# Designing a minibinder against a Nocardia antitoxin

A phenylalanine on one of the target's loops sits where the binder's helix and sheet meet, touching both. That target is a YwqK family antitoxin from Nocardia, and the binder has 74 residues.

Target sequence: MQINADDDRLTEGPFGEVFYDGVPFTGEIVTTGADGRILASTLYRDGKEDGPESEWYPSGTPKVQGSFQHGEPIGHWKEWYPNGELAQHTYFESPGTVTWRKRRPTIWQNEVLREIRAHHRDSPDASATDESPS

Starting binder: RRRFRRRHLRFRRARRRAYFLANRLNRRFRRNGFDVLGPGVEVRRIDDDTFLLTITFLLKRGDSLFFAVFVFIV

Structure prediction before any mutation:
């Protein structure tokens, strides 16, 4: 199911989840330019990005290319300048970039909380906190 | 007027920045000898133009365990 991003039945939750008529959206959302050309395409499953994502400049040259899995970026992500030169290339190994275990994002967050509770009494001061404003 | 397109585009840009930063921090921790559980990335909309980025790590080195949290408002 392909929906234009201007469709007024689309809504966004506080964490960026997408609803269509109040139901978590599954399908493709496209953005079109003034001439009707597709300038962006994102696949969703159950309200979260899942699958390829592409963006183009109005000229038709690529702007962004990458993929999501359950709302998290995976694999190679590329961004280009309008002249076609590569501006940025980032690689994400797997959802959540977990070095010791592959987990679903929700399970990974719960696992982190469990580890914190297990260590709460022993090392409360071991942290690298950054509160710098941007 | 605010539309889904503009609001969601802003959200996705903020989230993309958060993941790029998280990836860079992850590499820095690994270079410094940590076994990294993470990054966990959460982006929450505070208002139309403002987002809270939270990046969390659980870091291990030997028998030591560290929790790192990075918070940004953009």
């Amino acid at each position: 199911m392909q929906i234009n991003a201007d469709d007024d039945r689309l809504t966004e939750g506080p964490f960026g989840e997408v609803f269509y008529d109040g139901v978590p959206f599954t399908g493709e959302i496209v953005t079109t330019g003034a001439d009707g050309r597709i300038l962006a395409s994102t696949l969703y499953r159950d309200g979260k990005e899942d699958g390829p994502e592409s963006e183009w400049y109005p000229s038709g040259t690529p702007k962004v290319q990458g993929s999501f899995q359950h709302g998290e970026p995976i694999g190679h992500w590329k961004e280009w300048y309008p002249n076609g030169e590569l501006a940025q290339h980032t690689y994400f190994e797997s959802p959540g970039t977990v070095t010791w275990r592959k987990r679903r994002p929700t399970i990974w967050q719960n696992e982190v909380l469990r580890e914190i509770r297990a260590h709460h009494r022993d090392s409360p001061d071991a942290s690298a906190t950054d509160e710098s404003p941007s | 007027r605010r539309r889904f397109r503009r609001r969601h585009l802003r959200f996705r840009r903020a989230r993309r920045r958060a993941y790029f930063l998280a990836n860079r921090l992850n590499r820095r921790f690994r270079r410094n000898g940590f076994d990294v559980l993470g990054p966990g990335v959460e982006v929450r909309r505070i208002d139309d133009d403002t987002f809270l980025l939270t990046i969390t790590f659980l870091l291990k080195r030997g028998d030591s365990l560290f929790f790192a949290v990075f918070v940004f408002i953009v």

The phenylalanine is the target's F15, and nearby lie strands that mix glutamates with hydrophobic side chains. Every structure and outcome here is a computed prediction, with no assay behind it. Each round edits the best design so far, called the baseline.

## Round 1: F67Q

F67, on the binder's fourth strand, has no steady target contact. According to the prediction, F67Q binds about as well as the baseline, which stays. The binder shifts and the glutamine rests against target P105, apparently adding little.

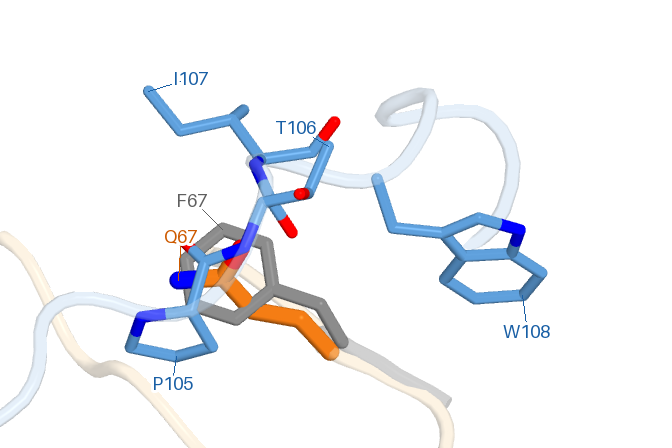
F67Q near target P105 and W108, with the old side chain gray, the new one orange and target residues blue. Only one of the repeated predictions is pictured each time, with dashes for its possible hydrogen bonds; the text follows the consensus of the predictions, so the two can differ.

## Round 2: H8F

H8, on the binder's first helix, hydrogen bonds to target E12 and Y44 and touches V18. Predicted affinity goes down with H8F, so the edit is dropped. The model cannot place this variant confidently. One plausible cause is that phenylalanine has no side-chain group to supply those hydrogen bonds.

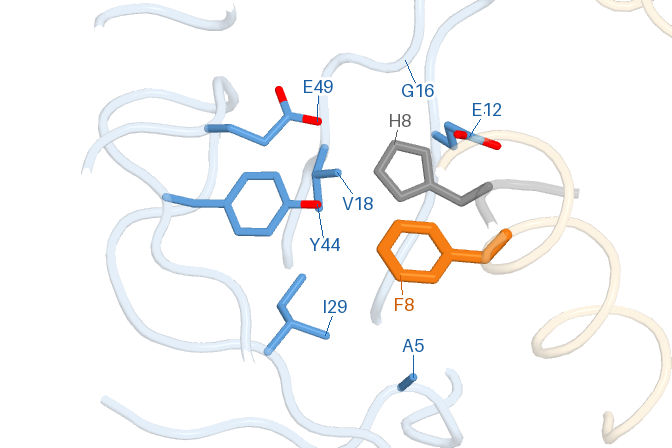
H8F with target E12, V18 and Y44.

## Round 3: V69N

V69, on the binder's fourth strand, makes no consistent contact. With V69N, the modelled binder holds the target about as firmly, and the baseline stands. The pose moves, but the asparagine only grazes target Q109, probably too lightly to matter.

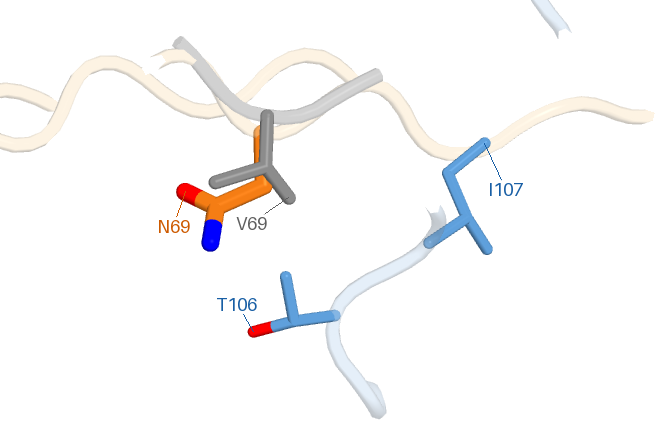
V69N near target T106 and I107.

## Round 4: R44E

R44, on the binder's second strand, lies against target F15. Compared with the baseline, R44E shows a gain in predicted affinity and is carried forward. The binder repositions, yet the glutamate still leans on F15. The contacts do not explain the gain.

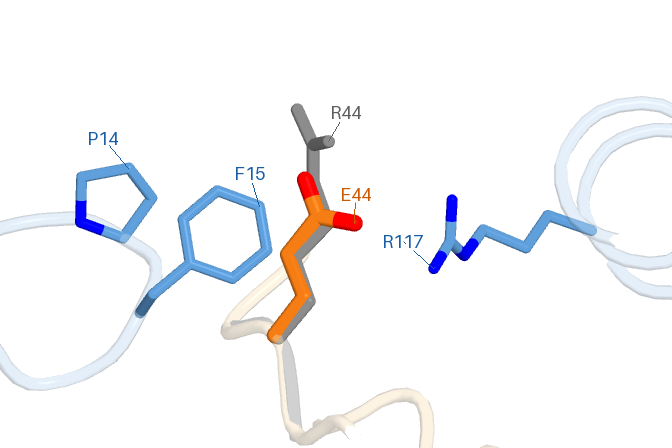
R44E with target P14, F15 and R117.

## Round 5: H8W

Binder H8 again bonds to target E12 and Y44 and touches V18. Set against the baseline, H8W is a stronger predicted binder and replaces it.

In a shifted pose, the tryptophan covers target A5, I29, T31 and A40 and still hydrogen bonds to Y44. Binder R7 gains a salt bridge to target E12, while binder R12 loses one to E49. Tryptophan probably suits this spot because it pairs a broad hydrophobic face with a ring NH, the donor phenylalanine lacks.

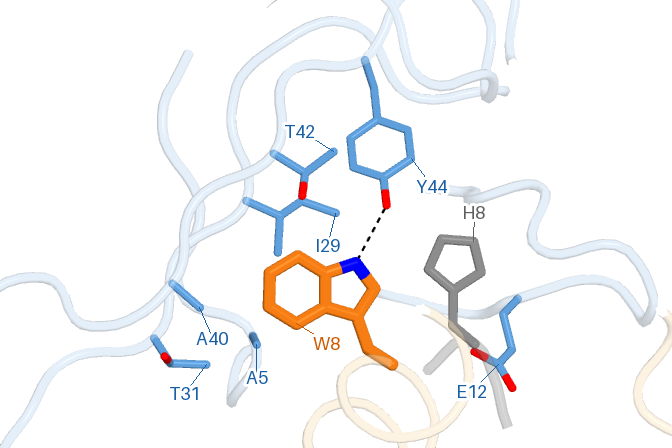
H8W with target A5, I29, T31, A40 and Y44.

## Round 6: Y19S, L37P and L65I

The binder's helical Y19 hydrogen bonds to target E72 and touches P73 and F92. On its strands, L37 meets target W100, and L65 meets I116 and H119. Predicted binding barely moves with the three edits, and none is kept.

The serine retains only F92, the proline still meets W100, and the isoleucine loses steady contact. New hydrogen bonds, from binder N23 to target Y91 and binder G38 to W100, may offset the losses.

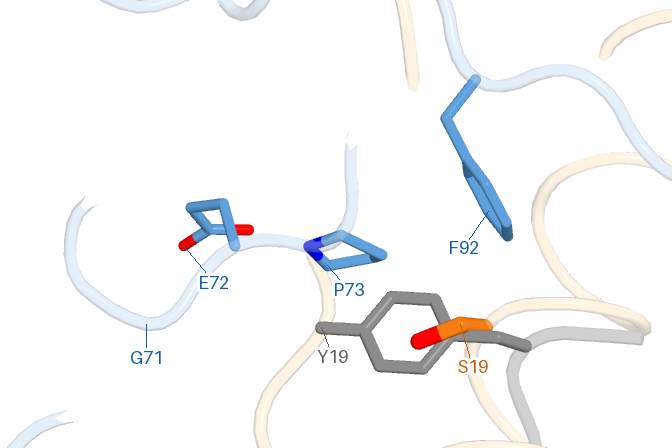
Y19S with target E72, P73 and F92.

## Round 7: F4Y

F4, early in the binder's first helix, nestles among target A5, L10, T11, E12, V18 and I29. According to the prediction, F4Y binds far worse than the baseline and is discarded.

The tyrosine only brushes target A5 and D6, the binder moves, and its R7 loses the salt bridge to E12. The likely reason is that this snug, largely hydrophobic pocket cannot accommodate an added hydroxyl.

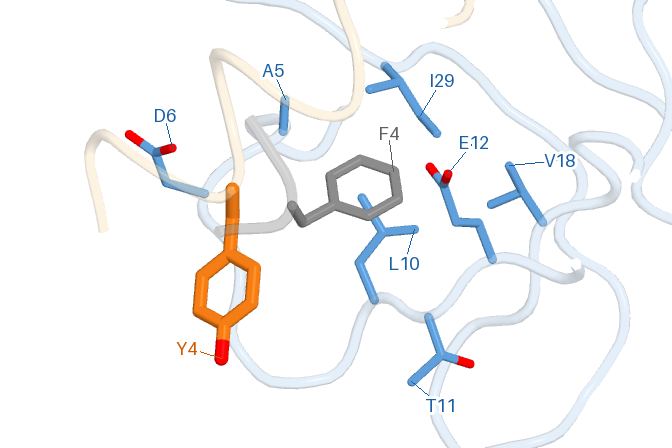
F4Y with target A5, L10, V18 and I29.

## Round 8: L9F, G38Y and R45W

The binder's helical L9 touches target T31, and G38, in a loop, skims W100. R45, on the second strand, forms a salt bridge with target E12 and a backbone hydrogen bond with P14. Predicted affinity falls for this variant, leaving the baseline in place.

With the pose altered, the phenylalanine adds target A40 and the tyrosine reaches R101. The tryptophan keeps the P14 bond but cannot form the salt bridge. That loss may matter, though no edit can be singled out.

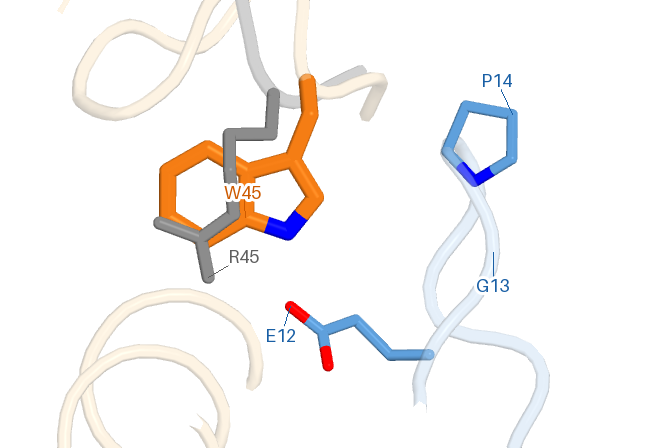
R45W with target E12, G13 and P14.

## Round 9: R7Y, R12V and F67Y

On the binder's helix, R7 pairs with target E12, while R12 pairs with E53 and E55 and hydrogen bonds to T42 and S54. Binder F67 now rests on target W108 and V112. With these edits, the modelled binder holds the target far less firmly, and all are dropped.

The binder shifts, leaving Y7 and V12 with glancing contacts and Y67 on target P105. Removing two positive charges from an acidic surface is a plausible cause, but the effects are not separated.

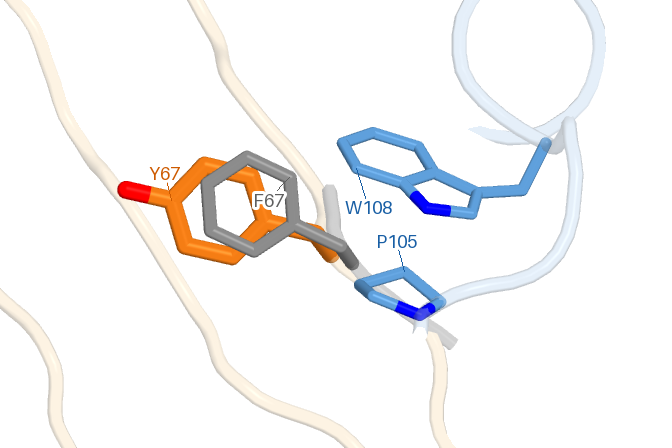
F67Y with target P105 and W108.

## Round 10: F67I

This edit changes only binder F67, which lies on target W108 and V112. Compared with the baseline, F67I shows essentially no change in predicted affinity and is not adopted. The isoleucine makes no steady contact, suggesting that the ring's packing contributes little.

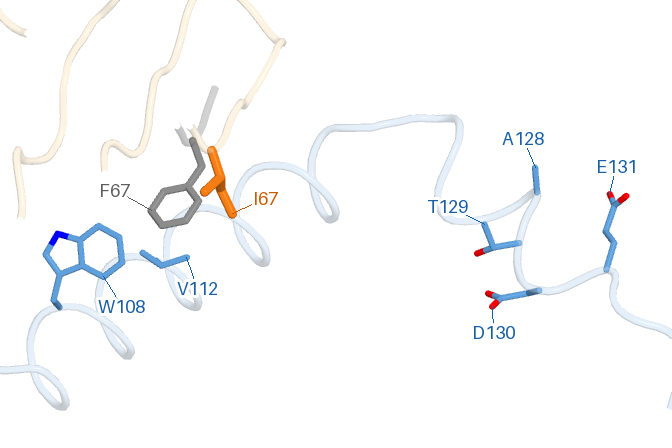
F67I near target W108 and V112.

## Round 11: R15K

R15, on the binder's first helix, forms a salt bridge with target E49 and touches F68. The R15K variant is a stronger predicted binder and becomes the baseline.

The lysine keeps both partners and adds a hydrogen bond to the backbone of target G71. Its smaller charged tip may fit these loops better. The pose also shifts, with binder R12 trading target T42 for Y44 and binder R7 releasing E12, so the gain may not be purely local.

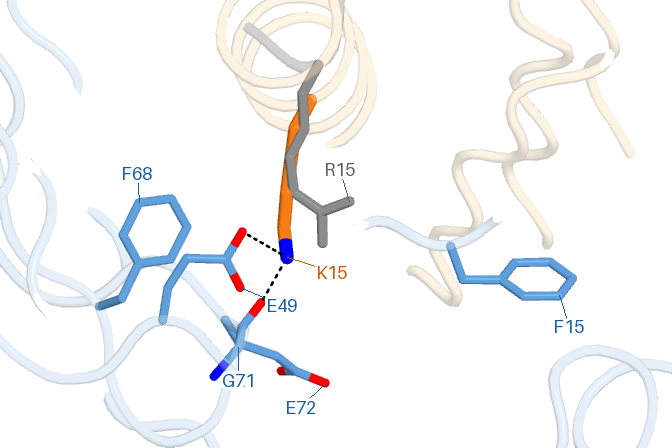
R15K with target E49, F68 and G71.

## Round 12: E42S

E42, on the binder's second strand, contacts target F15 and P105. Predicted binding stays about level with E42S, so the baseline stays too. After a shift in pose, the serine hardly reaches F15, implying that a long side chain is dispensable here.

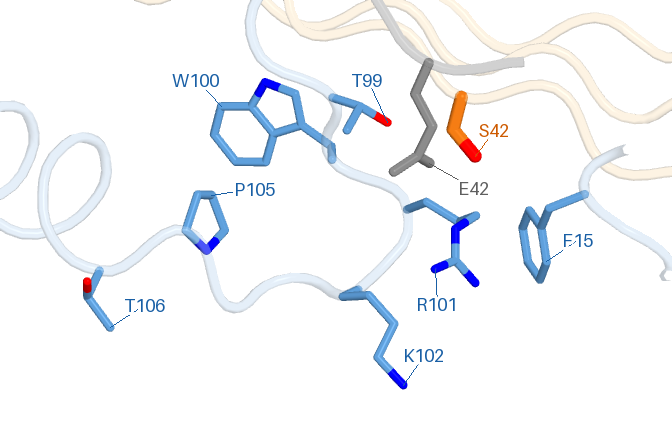
E42S with target F15 and P105.

## Round 13: D63T

D63, in a binder loop, only grazes target H119. According to the prediction, D63T binds much like the baseline and is not kept. The threonine's backbone hydrogen bonds to H119, but such a bond at the interface's edge may be worth little.

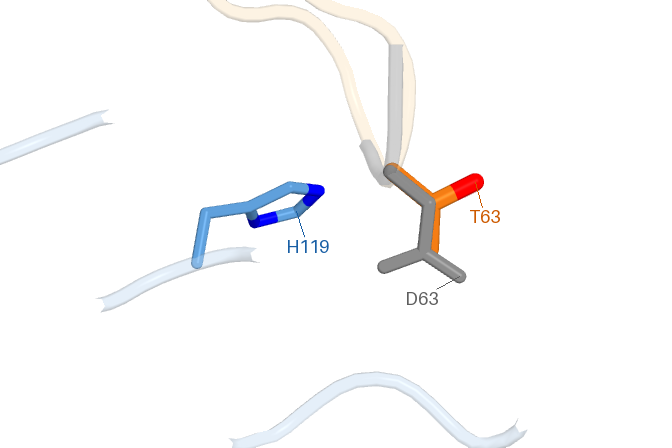
D63T beside target H119.

## Round 14: K15Y

Binder K15 pairs with target E49, touches F68 and bonds to the G71 backbone. Predicted affinity is about the same for K15Y, and the lysine remains.

The tyrosine gives up the salt bridge but lies against all three residues and preserves the G71 bond. Lysine and tyrosine share that bond, which arginine lacked, so it may matter more than charge here.

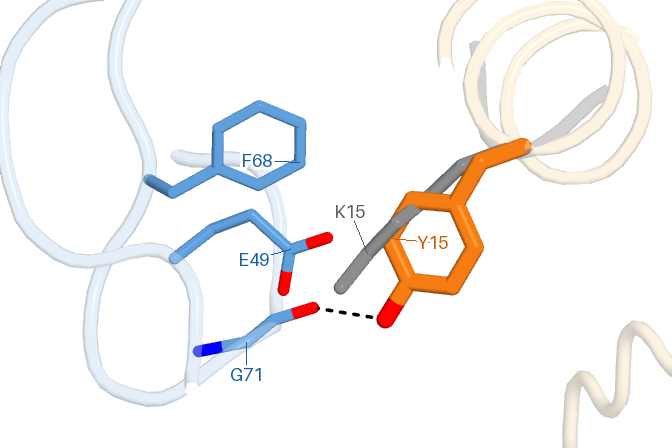
K15Y with target E49, F68 and G71.

## Round 15: F20Y, N23H and V71I

On the binder's first helix, F20 lies across target W77, E79, Q88, T90 and F92, and N23 touches T90 and F92. V71, on the fourth strand, has no steady contact. With the three edits, the modelled binder holds the target more firmly, and all are carried forward.

The tyrosine keeps most of the packing and adds a hydrogen bond to target E79. The histidine touches only T90, and the isoleucine still has no steady partner. The new bond is an appealing explanation, but F20Y is not tested alone.

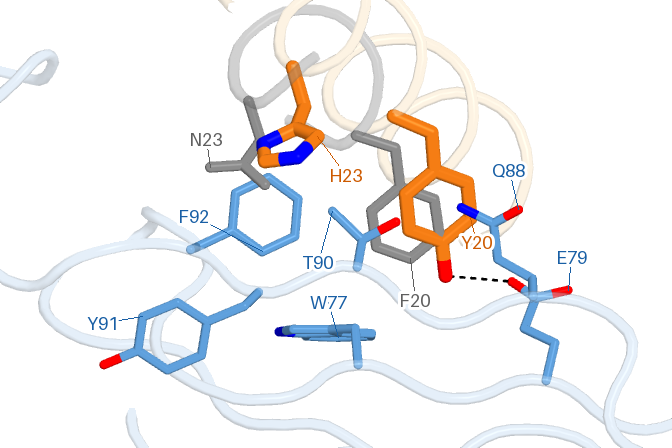
F20Y and N23H with target E79, Q88, T90 and F92.

## Round 16: G40E

G40, on the binder's second strand, skims target W108. Compared with the baseline, G40E shows little change in predicted affinity and is left out.

The glutamate meets target W100 and forms salt bridges with R101 and R104. However, the binder shifts, and its L58, L65 and F67 lose contacts with a target helix, perhaps cancelling the benefit.

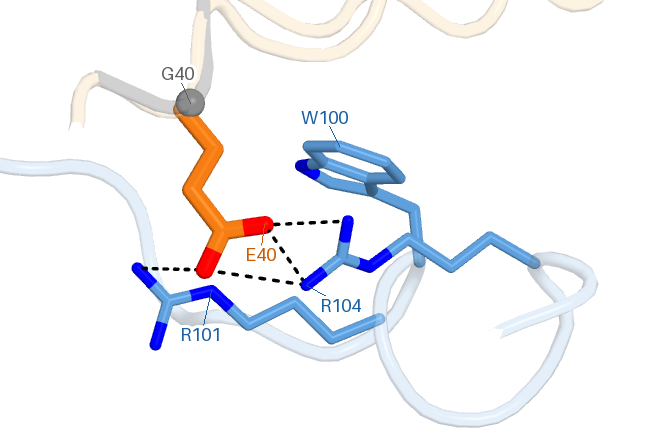
G40E with target W100, R101 and R104.

## What this target wants

The best design comes from round 15 and carries H8W, R15K, F20Y, N23H, R44E and V71I. It is predicted to bind far better than the start, with a confidently modelled interface.

Final binder: RRRFRRRWLRFRRAKRRAYYLAHRLNRRFRRNGFDVLGPGVEVERIDDDTFLLTITFLLKRGDSLFFAVFIFIV

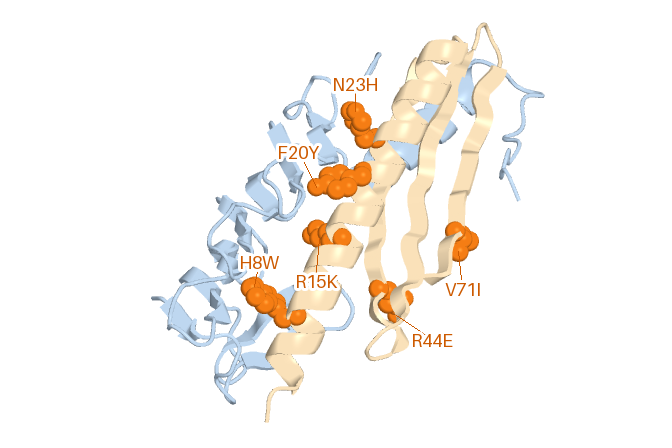
The final complex, with the target pale blue, the binder pale orange and the changed side chains as orange spheres.

The predictions favor an interface carried by the binder's first helix. Position 4 wants phenylalanine in the pocket around target L10, V18 and I29. Position 8 wants tryptophan, broad and able to bond to target Y44. Position 15 suits lysine or tyrosine, both of which reach the target's G71 backbone.

With less direct evidence, they favor arginines at binder positions 12 and 16 facing target E49, E53, E55 and E79, arginine at 45 facing E12, and tyrosine at 20 bonding to E79. Beside target F15, glutamate is preferred to arginine at binder position 44, while positions 42, 63, 67 and 69 look tolerant.

The predictions argue against a hydroxyl at position 4, a ring with no hydrogen bond donor at 8 and, more tentatively, removing the arginines that pair with the target's glutamates.